# Mutations in a minibinder against human NADPH-dependent diflavin oxidoreductase 1

The binder covered a patch of helix, loop and strand on the flavodoxin-like domain of human NADPH-dependent diflavin oxidoreductase 1, where nonpolar side chains lay among polar and charged ones. The starting design, a 76-residue minibinder, met this surface mainly through its second helix. Every statement about binding came from a prediction of the interface, so structures and outcomes alike were computed rather than measured.

Target sequence: LLVLFGSQTGTAQDVSERLGREARRRRLGCRVQALDSYPVVNLINEPLVIFVCATTGQGDPPDNMKNFWRFIFRKNLPSTALCQMDFAVLGLGDSSYAKFNFVAKKLHRRLLQLGGSALLPVCLGDDQHELGPDAAVDPWLRDLW

Starting binder sequence: AGRPLRGLEGMSRAELEEALREARRILEEVRRMVAAASRIYRRSGDPDDRLELQFLRAHREFVERRIRELERALAA

Backbone model:
Amino acid sequence: LLVLFGSQTGTAQDVSERLGREARRRRLGCRVQALDSYPVVNLINEPLVIFVCATTGQGDPPDNMKNFWRFIFRKNLPSTALCQMDFAVLGLGDSSYAKFNFVAKKLHRRLLQLGGSALLPVCLGDDQHELGPDAAVDPWLRDLW
Amino acid sequence: AGRPLRGLEGMSRAELEEALREARRILEEVRRMVAAASRIYRRSGDPDDRLELQFLRAHREFVERRIRELERALAA
């Protein structure tokens, strides 16, 4: 299991590290890493990846996934590139912004376009929820397991 | 409808033959993409074009491995 995150304020990193602890409690090998510190070529051979990504206020990716973002949306990538990957995307956003979870939504769609298989619908964590993003994240993680 | 680049578990002989045909078609397409990306990088020298070329080469290698696996399964 590989967890890759893009985090501006640390929330996505905290969720990713929670995922790592939960995987280890279930005796699953797990790596947790920022998207821009992971060699993107290695995704060809990754069978199971969870992406945890925040959206900044203008709909942009966090700084530590900007290089990944630029690469993965290049137009000449083959539609079969990620064909062996099962993936899930967990988004962290704020519904008071028009571009709520744009990064997570766009990434989920792009991974499907590149041949990946989604394990779950995209998770849309919401900072504006009365109970914060955990209201969406907690049931989504239960379904993941 | 086929799964030419996924694992081979539980596939019938007919499914293996179809997967092999599709994997070979995909390899031809990826080979053309590698050649095009190589020409682009050679002219540009751009690190992003180099990364795309490396990515495409890795995918070509994966498809080649899958084809060899399918061929072995059909020969068994």
């Amino acid at each position: 299991l590989l967890v890759l995150f893009g985090s501006q304020t640390g929330t996505a990193q905290d969720v990713s590290e929670r995922l790592g602890r939960e995987a280890r409690r279930r005796r699953l090998g797990c790596r947790v890493q920022a998207l821009d510190s992971y060699p993107v070529v290695n995704l060809i051979n990754e069978p199971l990846v969870i992406f945890v990504c925040a959206t900044t206020g203008q709909g942009d990716p966090p700084d530590n996934m900007k290089n990944f973002w630029r690469f993965i949306f290049r137009k000449n990538l083959p539609s079969t590139a990620l064909c062996q990957m099962d993936f899930a995307v967990l988004g962290l956003g704020d519904s008071s912004y028009a571009k709520f979870n744009f990064v997570a939504k766009k990434l989920h769609r792009r991974l499907l376009q590149l041949g990946g298989s989604a394990l779950l619908p995209v998770c849309l964590g919401d900072d504006q929820h009365e109970l914060g993003p955990d209201a969406a994240v907690d049931p989504w993680l239960r379904d993941l397991w | 409808a086929g799964r030419p680049l996924r694992g081979l578990e539980g596939m019938s002989r007919a499914e293996l033959e179809e997967a092999l045909r599709e994997a070979r078609r995909i390899l031809e397409e990826v080979r053309r993409m590698v050649a095009a990306a190589s020409r682009i990088y050679r002219r540009s020298g751009d690190p992003d074009d180099r990364l795309e070329l490396q990515f495409l080469r890795a995918h070509r290698e994966f498809v080649e491995r899958r084809i060899r696996e399918l061929e072995r399964a059909l020969a068994a």

Each candidate was made from the baseline, the best design up to that point, and compared with it.

## His59Phe

With His59Phe, the binder was predicted to grip the target about as well as before. In the second helix, His59 lay against target Ile44, Pro78, Thr80 and Ala81 and hydrogen-bonded to the backbone and side chain of Thr80. Phenylalanine kept the packing but could not form those bonds. Binder Arg3 meanwhile gained contacts with target Cys83 and Asp86, which may have offset the loss. The mutation was not kept.

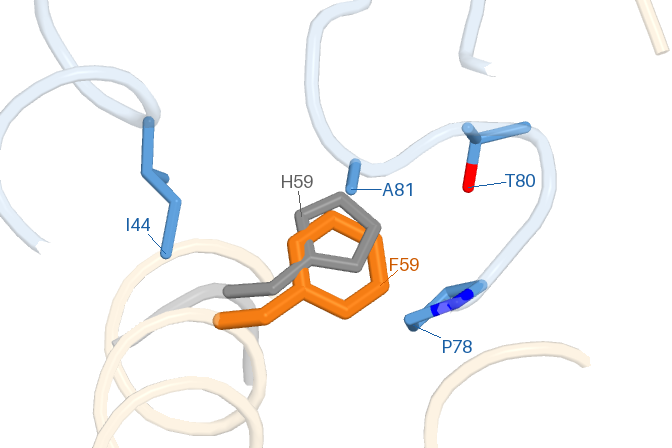
His59Phe, with the old side chain in gray, the new one in orange, and target Ile44, Pro78, Thr80 and Ala81 in blue. In every panel, a dashed line is a polar contact in that particular model; some don't hold up in repeat predictions, and the text doesn't count them.

## Ala1Ser

For predicted binding, Ala1Ser was beneficial. It added a hydroxyl at the tip of the binder's N-terminal loop, but neither residue made lasting contact with the target, so the contacts did not explain the gain. This candidate became the baseline.

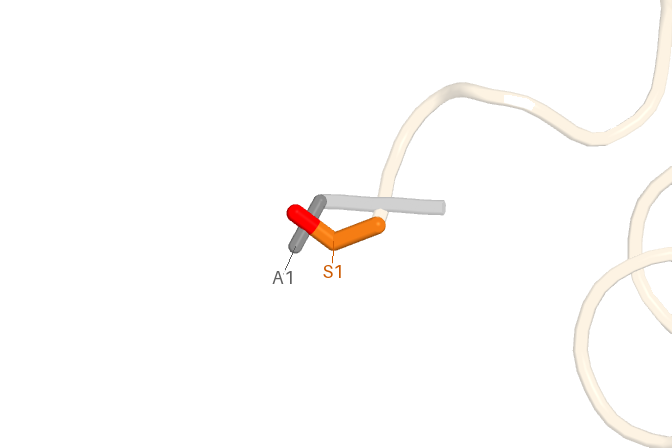
Ala1Ser, with no target residue near enough to draw.

## Leu56Thr

Next came Leu56Thr, which tended to improve modelled binding slightly. Leucine in the second helix had rested on target Pro78, whereas threonine only grazed it. Binder Phe55 now reached that proline, suggesting that a smaller neighbour let the ring settle closer. The mutation was carried forward.

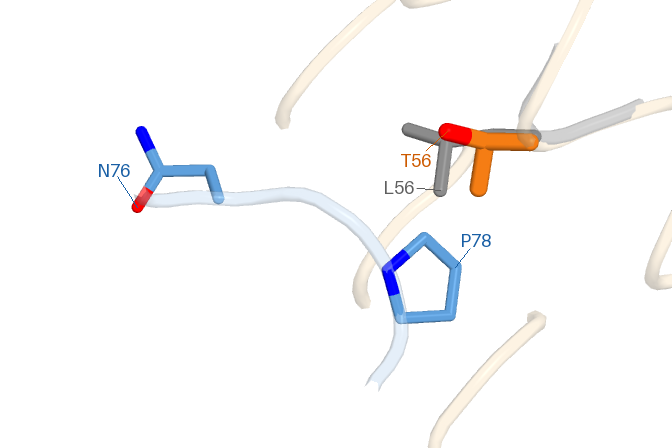
Leu56Thr beside target Asn76 and Pro78.

## Arg66Tyr

As a result of Arg66Tyr, predicted affinity increased slightly. This second-helix arginine had only brushed target Gln84, and tyrosine found no stable partner. Elsewhere, binder Arg3 took over the salt bridge to target Asp86 from binder Arg6, which also lost its hydrogen bond to the backbone of target Cys83. Binder Pro4 and Thr56 gained packing against target Thr80 and Pro78, respectively. The benefit was therefore probably indirect, and Tyr66 joined Ser1 and Thr56 in the baseline.

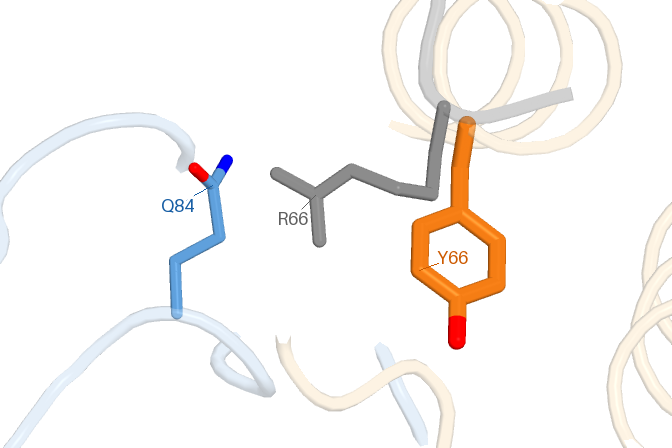
Arg66Tyr near target Gln84.

## Met33Phe

With Met33Phe, the binder's computed grip on the target weakened. Methionine reached from the first helix to target Leu77 and Pro78. Phenylalanine touched these and target Asn76, but binder Phe55 lost contact with Pro78. A rigid ring may have fitted this loop less well than a flexible chain, and new contacts from binder Arg3 to target Gln84 and Met85 did not compensate. Met33 was retained.

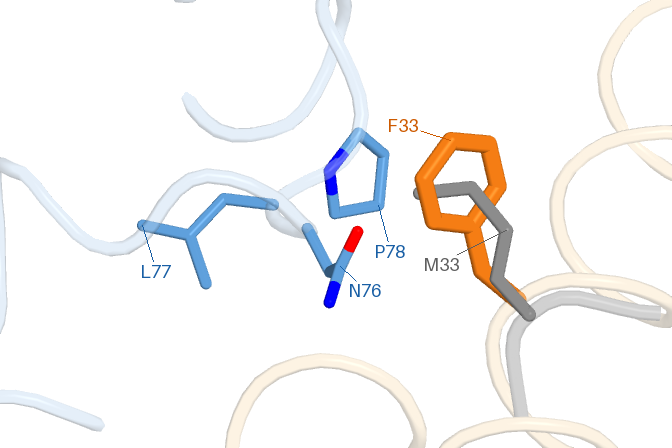
Met33Phe with target Asn76, Leu77 and Pro78.

## Arg6Lys

For modelled binding, Arg6Lys was neutral. This loop arginine no longer engaged the target steadily, nor did the similarly charged lysine. Binder Arg3 lost its links to target Asp86 and Ser117, while binder Ser1 hydrogen-bonded to both and binder Gly2 formed a backbone hydrogen bond with target Cys83. The loop appeared to trade comparable interactions, and the baseline stood.

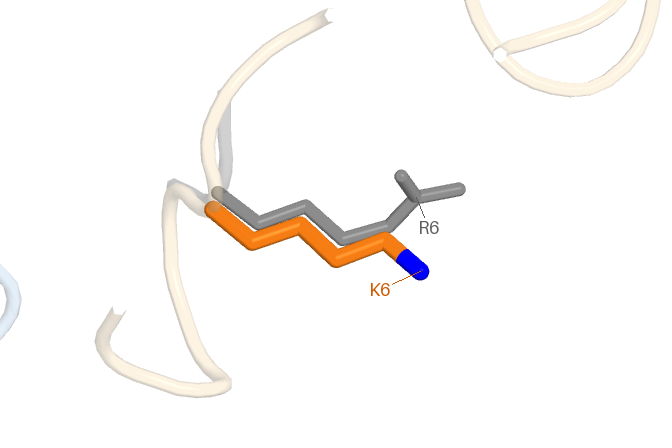
Arg6Lys, with no target residue close enough to show.

## Gly2Pro

Gly2Pro tended to leave predicted binding alone. Proline restricts a backbone that glycine leaves flexible, but neither loop residue held a contact with the target. The salt bridge from binder Arg3 to target Asp86 and the packing of binder Thr56 against target Pro78 disappeared at no evident cost. The mutation was not adopted.

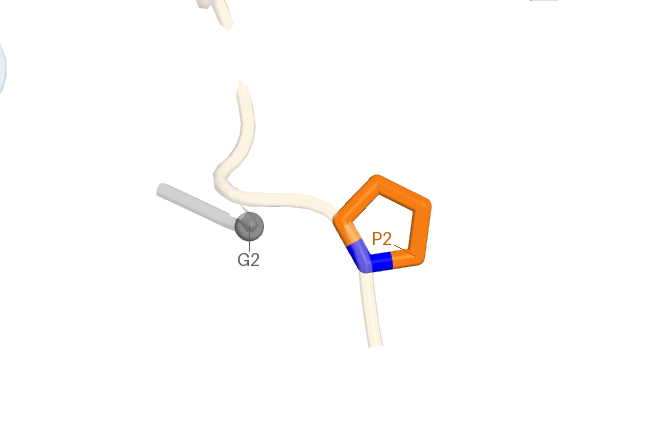
Gly2Pro, with no target residue within drawing range.

## His59Phe on the Ala1Ser/Leu56Thr/Arg66Tyr baseline

When His59Phe was made in this baseline, predicted affinity decreased. Phenylalanine kept the packing against target Pro78, Thr80 and Ala81 and added Ile44, but again gave up the hydrogen bonds to Thr80. This time binder Arg3 lost its links to target Asp86 and Ser117, and binder Thr56 left target Pro78. The missing compensation from Arg3 may explain why a previously tolerated mutation now carried a cost. His59 stayed.

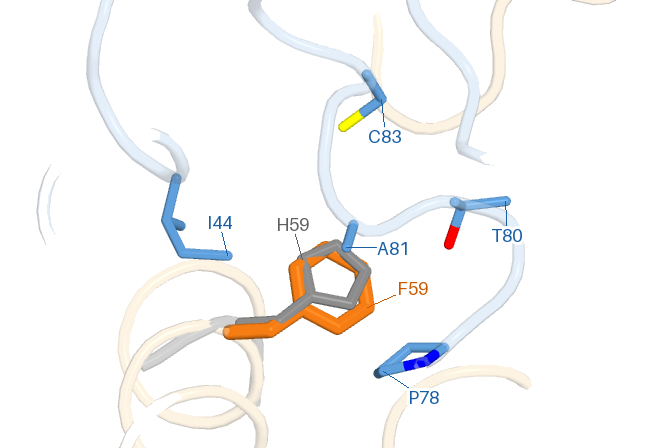
His59Phe among target Ile44, Pro78, Thr80, Ala81 and Cys83.

## Phe62Asn

With Phe62Asn, the binder was expected to hold the target less well. The second-helix ring had covered target Cys83 and Gln84, whereas the small, polar asparagine hydrogen-bonded to target Asn45. Binder Arg65 lost its own bond to Asn45, and binder Ala58 came away from target Ile44. Despite some packing gained elsewhere, the new bond seemed a poor exchange for a broad aromatic surface, and the candidate was set aside.

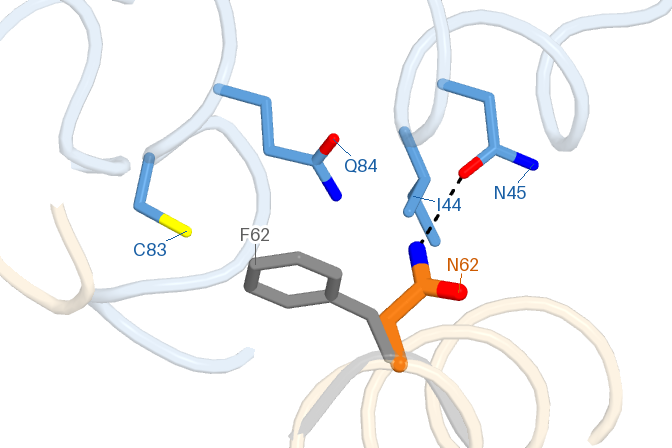
Phe62Asn with target Ile44, Asn45, Cys83 and Gln84.

## Met33Tyr

For computed binding, Met33Tyr was detrimental. Tyrosine kept methionine's contact with target Pro78 but exchanged Leu77 for Asn76. As with Met33Phe, binder Phe55 lost target Pro78, supporting the inference that a ring at binder position 33 disturbed neighbouring packing. The baseline was unchanged.

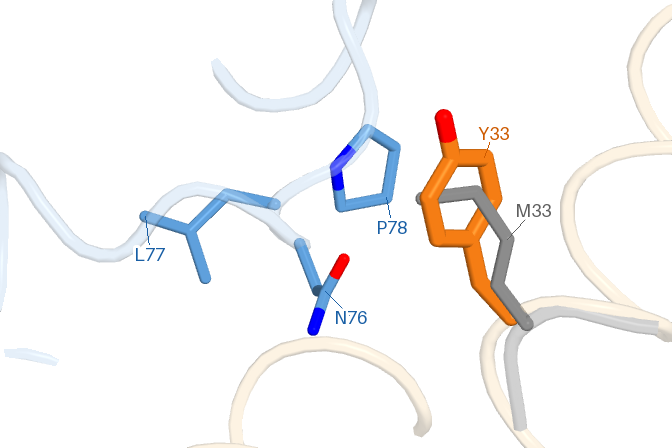
Met33Tyr beside target Asn76, Leu77 and Pro78.

## Arg3Ser

Arg3Ser tended to worsen predicted binding. From the N-terminal loop, arginine had formed a salt bridge with target Asp86 and hydrogen bonds with target Ser117 and the Cys83 backbone. The short, uncharged serine bonded only to Asp86, and the binder sat differently on the target. Other candidates had lost the salt bridge without penalty, so arginine's reach and combined contacts probably mattered more than that bridge alone. Arg3 was kept.

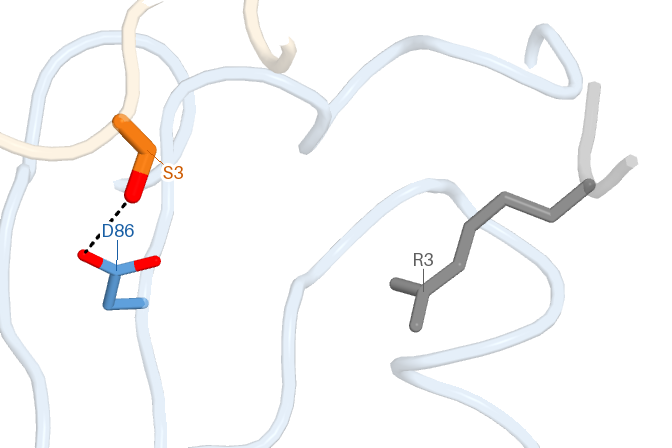
Arg3Ser near target Asp86, with the old binder laid onto the new pose.

## Thr56Leu

After the reversion Thr56Leu, modelled affinity held. Both side chains lay against target Pro78. Binder Phe55 lost that proline, binder Leu51 lost target Val40, and binder Arg3 lost its salt bridge, while binder Leu5 and His59 gained target Thr80 and Ile44, respectively. Threonine's earlier slight advantage thus seemed to depend on context. Thr56 remained in the baseline.

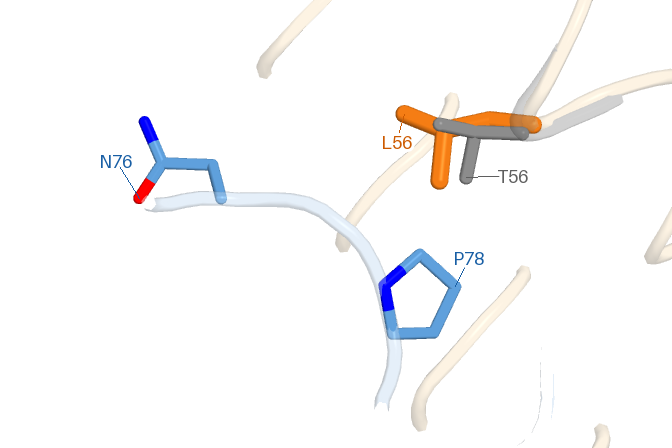
Thr56Leu with target Asn76 and Pro78.

## Ala58Val

With Ala58Val, the predicted grip was poorer. Alanine in the second helix had sat against target Ile44, whereas valine met target Phe71 in an altered binding pose. The branched side chain may have been too bulky for the original fit. The mutation was dropped.

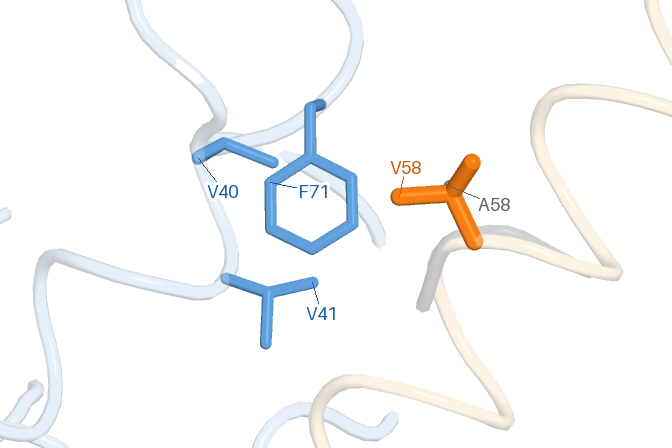
Ala58Val with target Val40, Val41 and Phe71, the old binder superimposed on the new pose.

## Leu5Phe

For predicted binding, Leu5Phe was neutral. Leucine in the N-terminal loop touched target Cys83, and the larger ring also reached target Thr80. Binder Pro4 lost that threonine, so the contact appeared merely to pass between neighbours. Leu5 was retained.

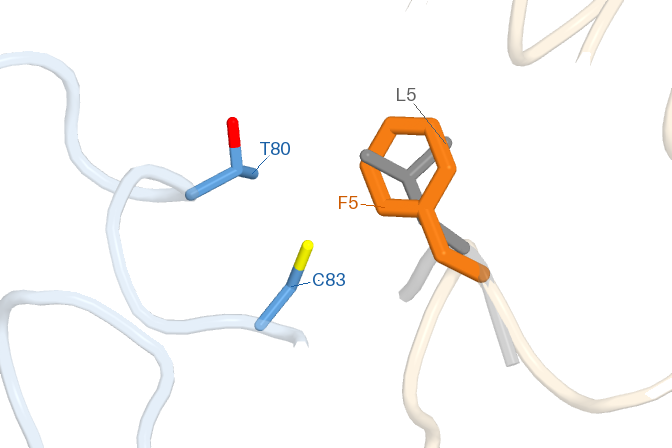
Leu5Phe beside target Thr80 and Cys83.

## Ala1Ser/Leu56Thr/Arg66Tyr

The best design overall carried Ala1Ser/Leu56Thr/Arg66Tyr. It was predicted to bind far better than the starting design, with moderate confidence in the modelled interface. Of the mutated residues, only Thr56 touched the target steadily, so direct contacts left much of the gain unexplained.

Final binder sequence: SGRPLRGLEGMSRAELEEALREARRILEEVRRMVAAASRIYRRSGDPDDRLELQFTRAHREFVERYIRELERALAA

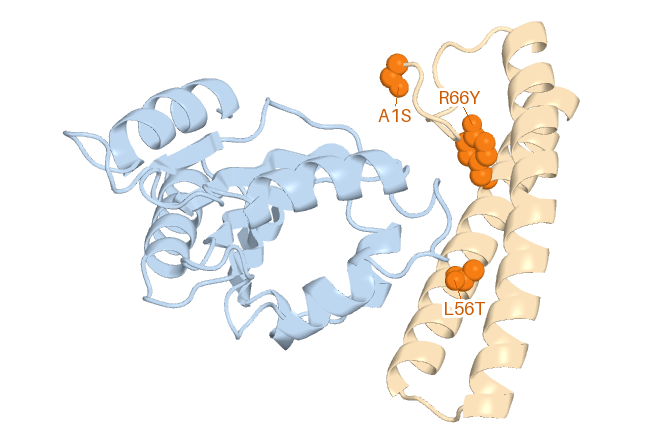
The final complex, with the target in pale blue, the binder in pale orange and the mutated side chains as orange spheres.

## What the predictions favored

The predictions favored a second helix with a nonpolar centre: binder Leu51 against target Val40 and Phe71, and the ring of binder Phe55 among target Val41, Ile44, Phe71, Leu77, Pro78 and Ala81. Around it, acidic binder Asp48 paired with target Arg70, binder Asp49 and Glu52 paired with target Arg74, and binder Arg65 hydrogen-bonded to target Asn45. These binder positions were never mutated, so their roles rested on modelled contacts alone.

Among the tested binder positions, the predictions favored a long, positive arginine at 3, flexible methionine at 33, small alanine at 58, hydrogen-bonding histidine at 59 and aromatic phenylalanine at 62. Positions 2, 5, 6 and 56 tolerated the alternatives tried. The changes to avoid were a short side chain at 3, rings at 33, added bulk at 58, loss of hydrogen bonding at 59 and a small polar residue at 62.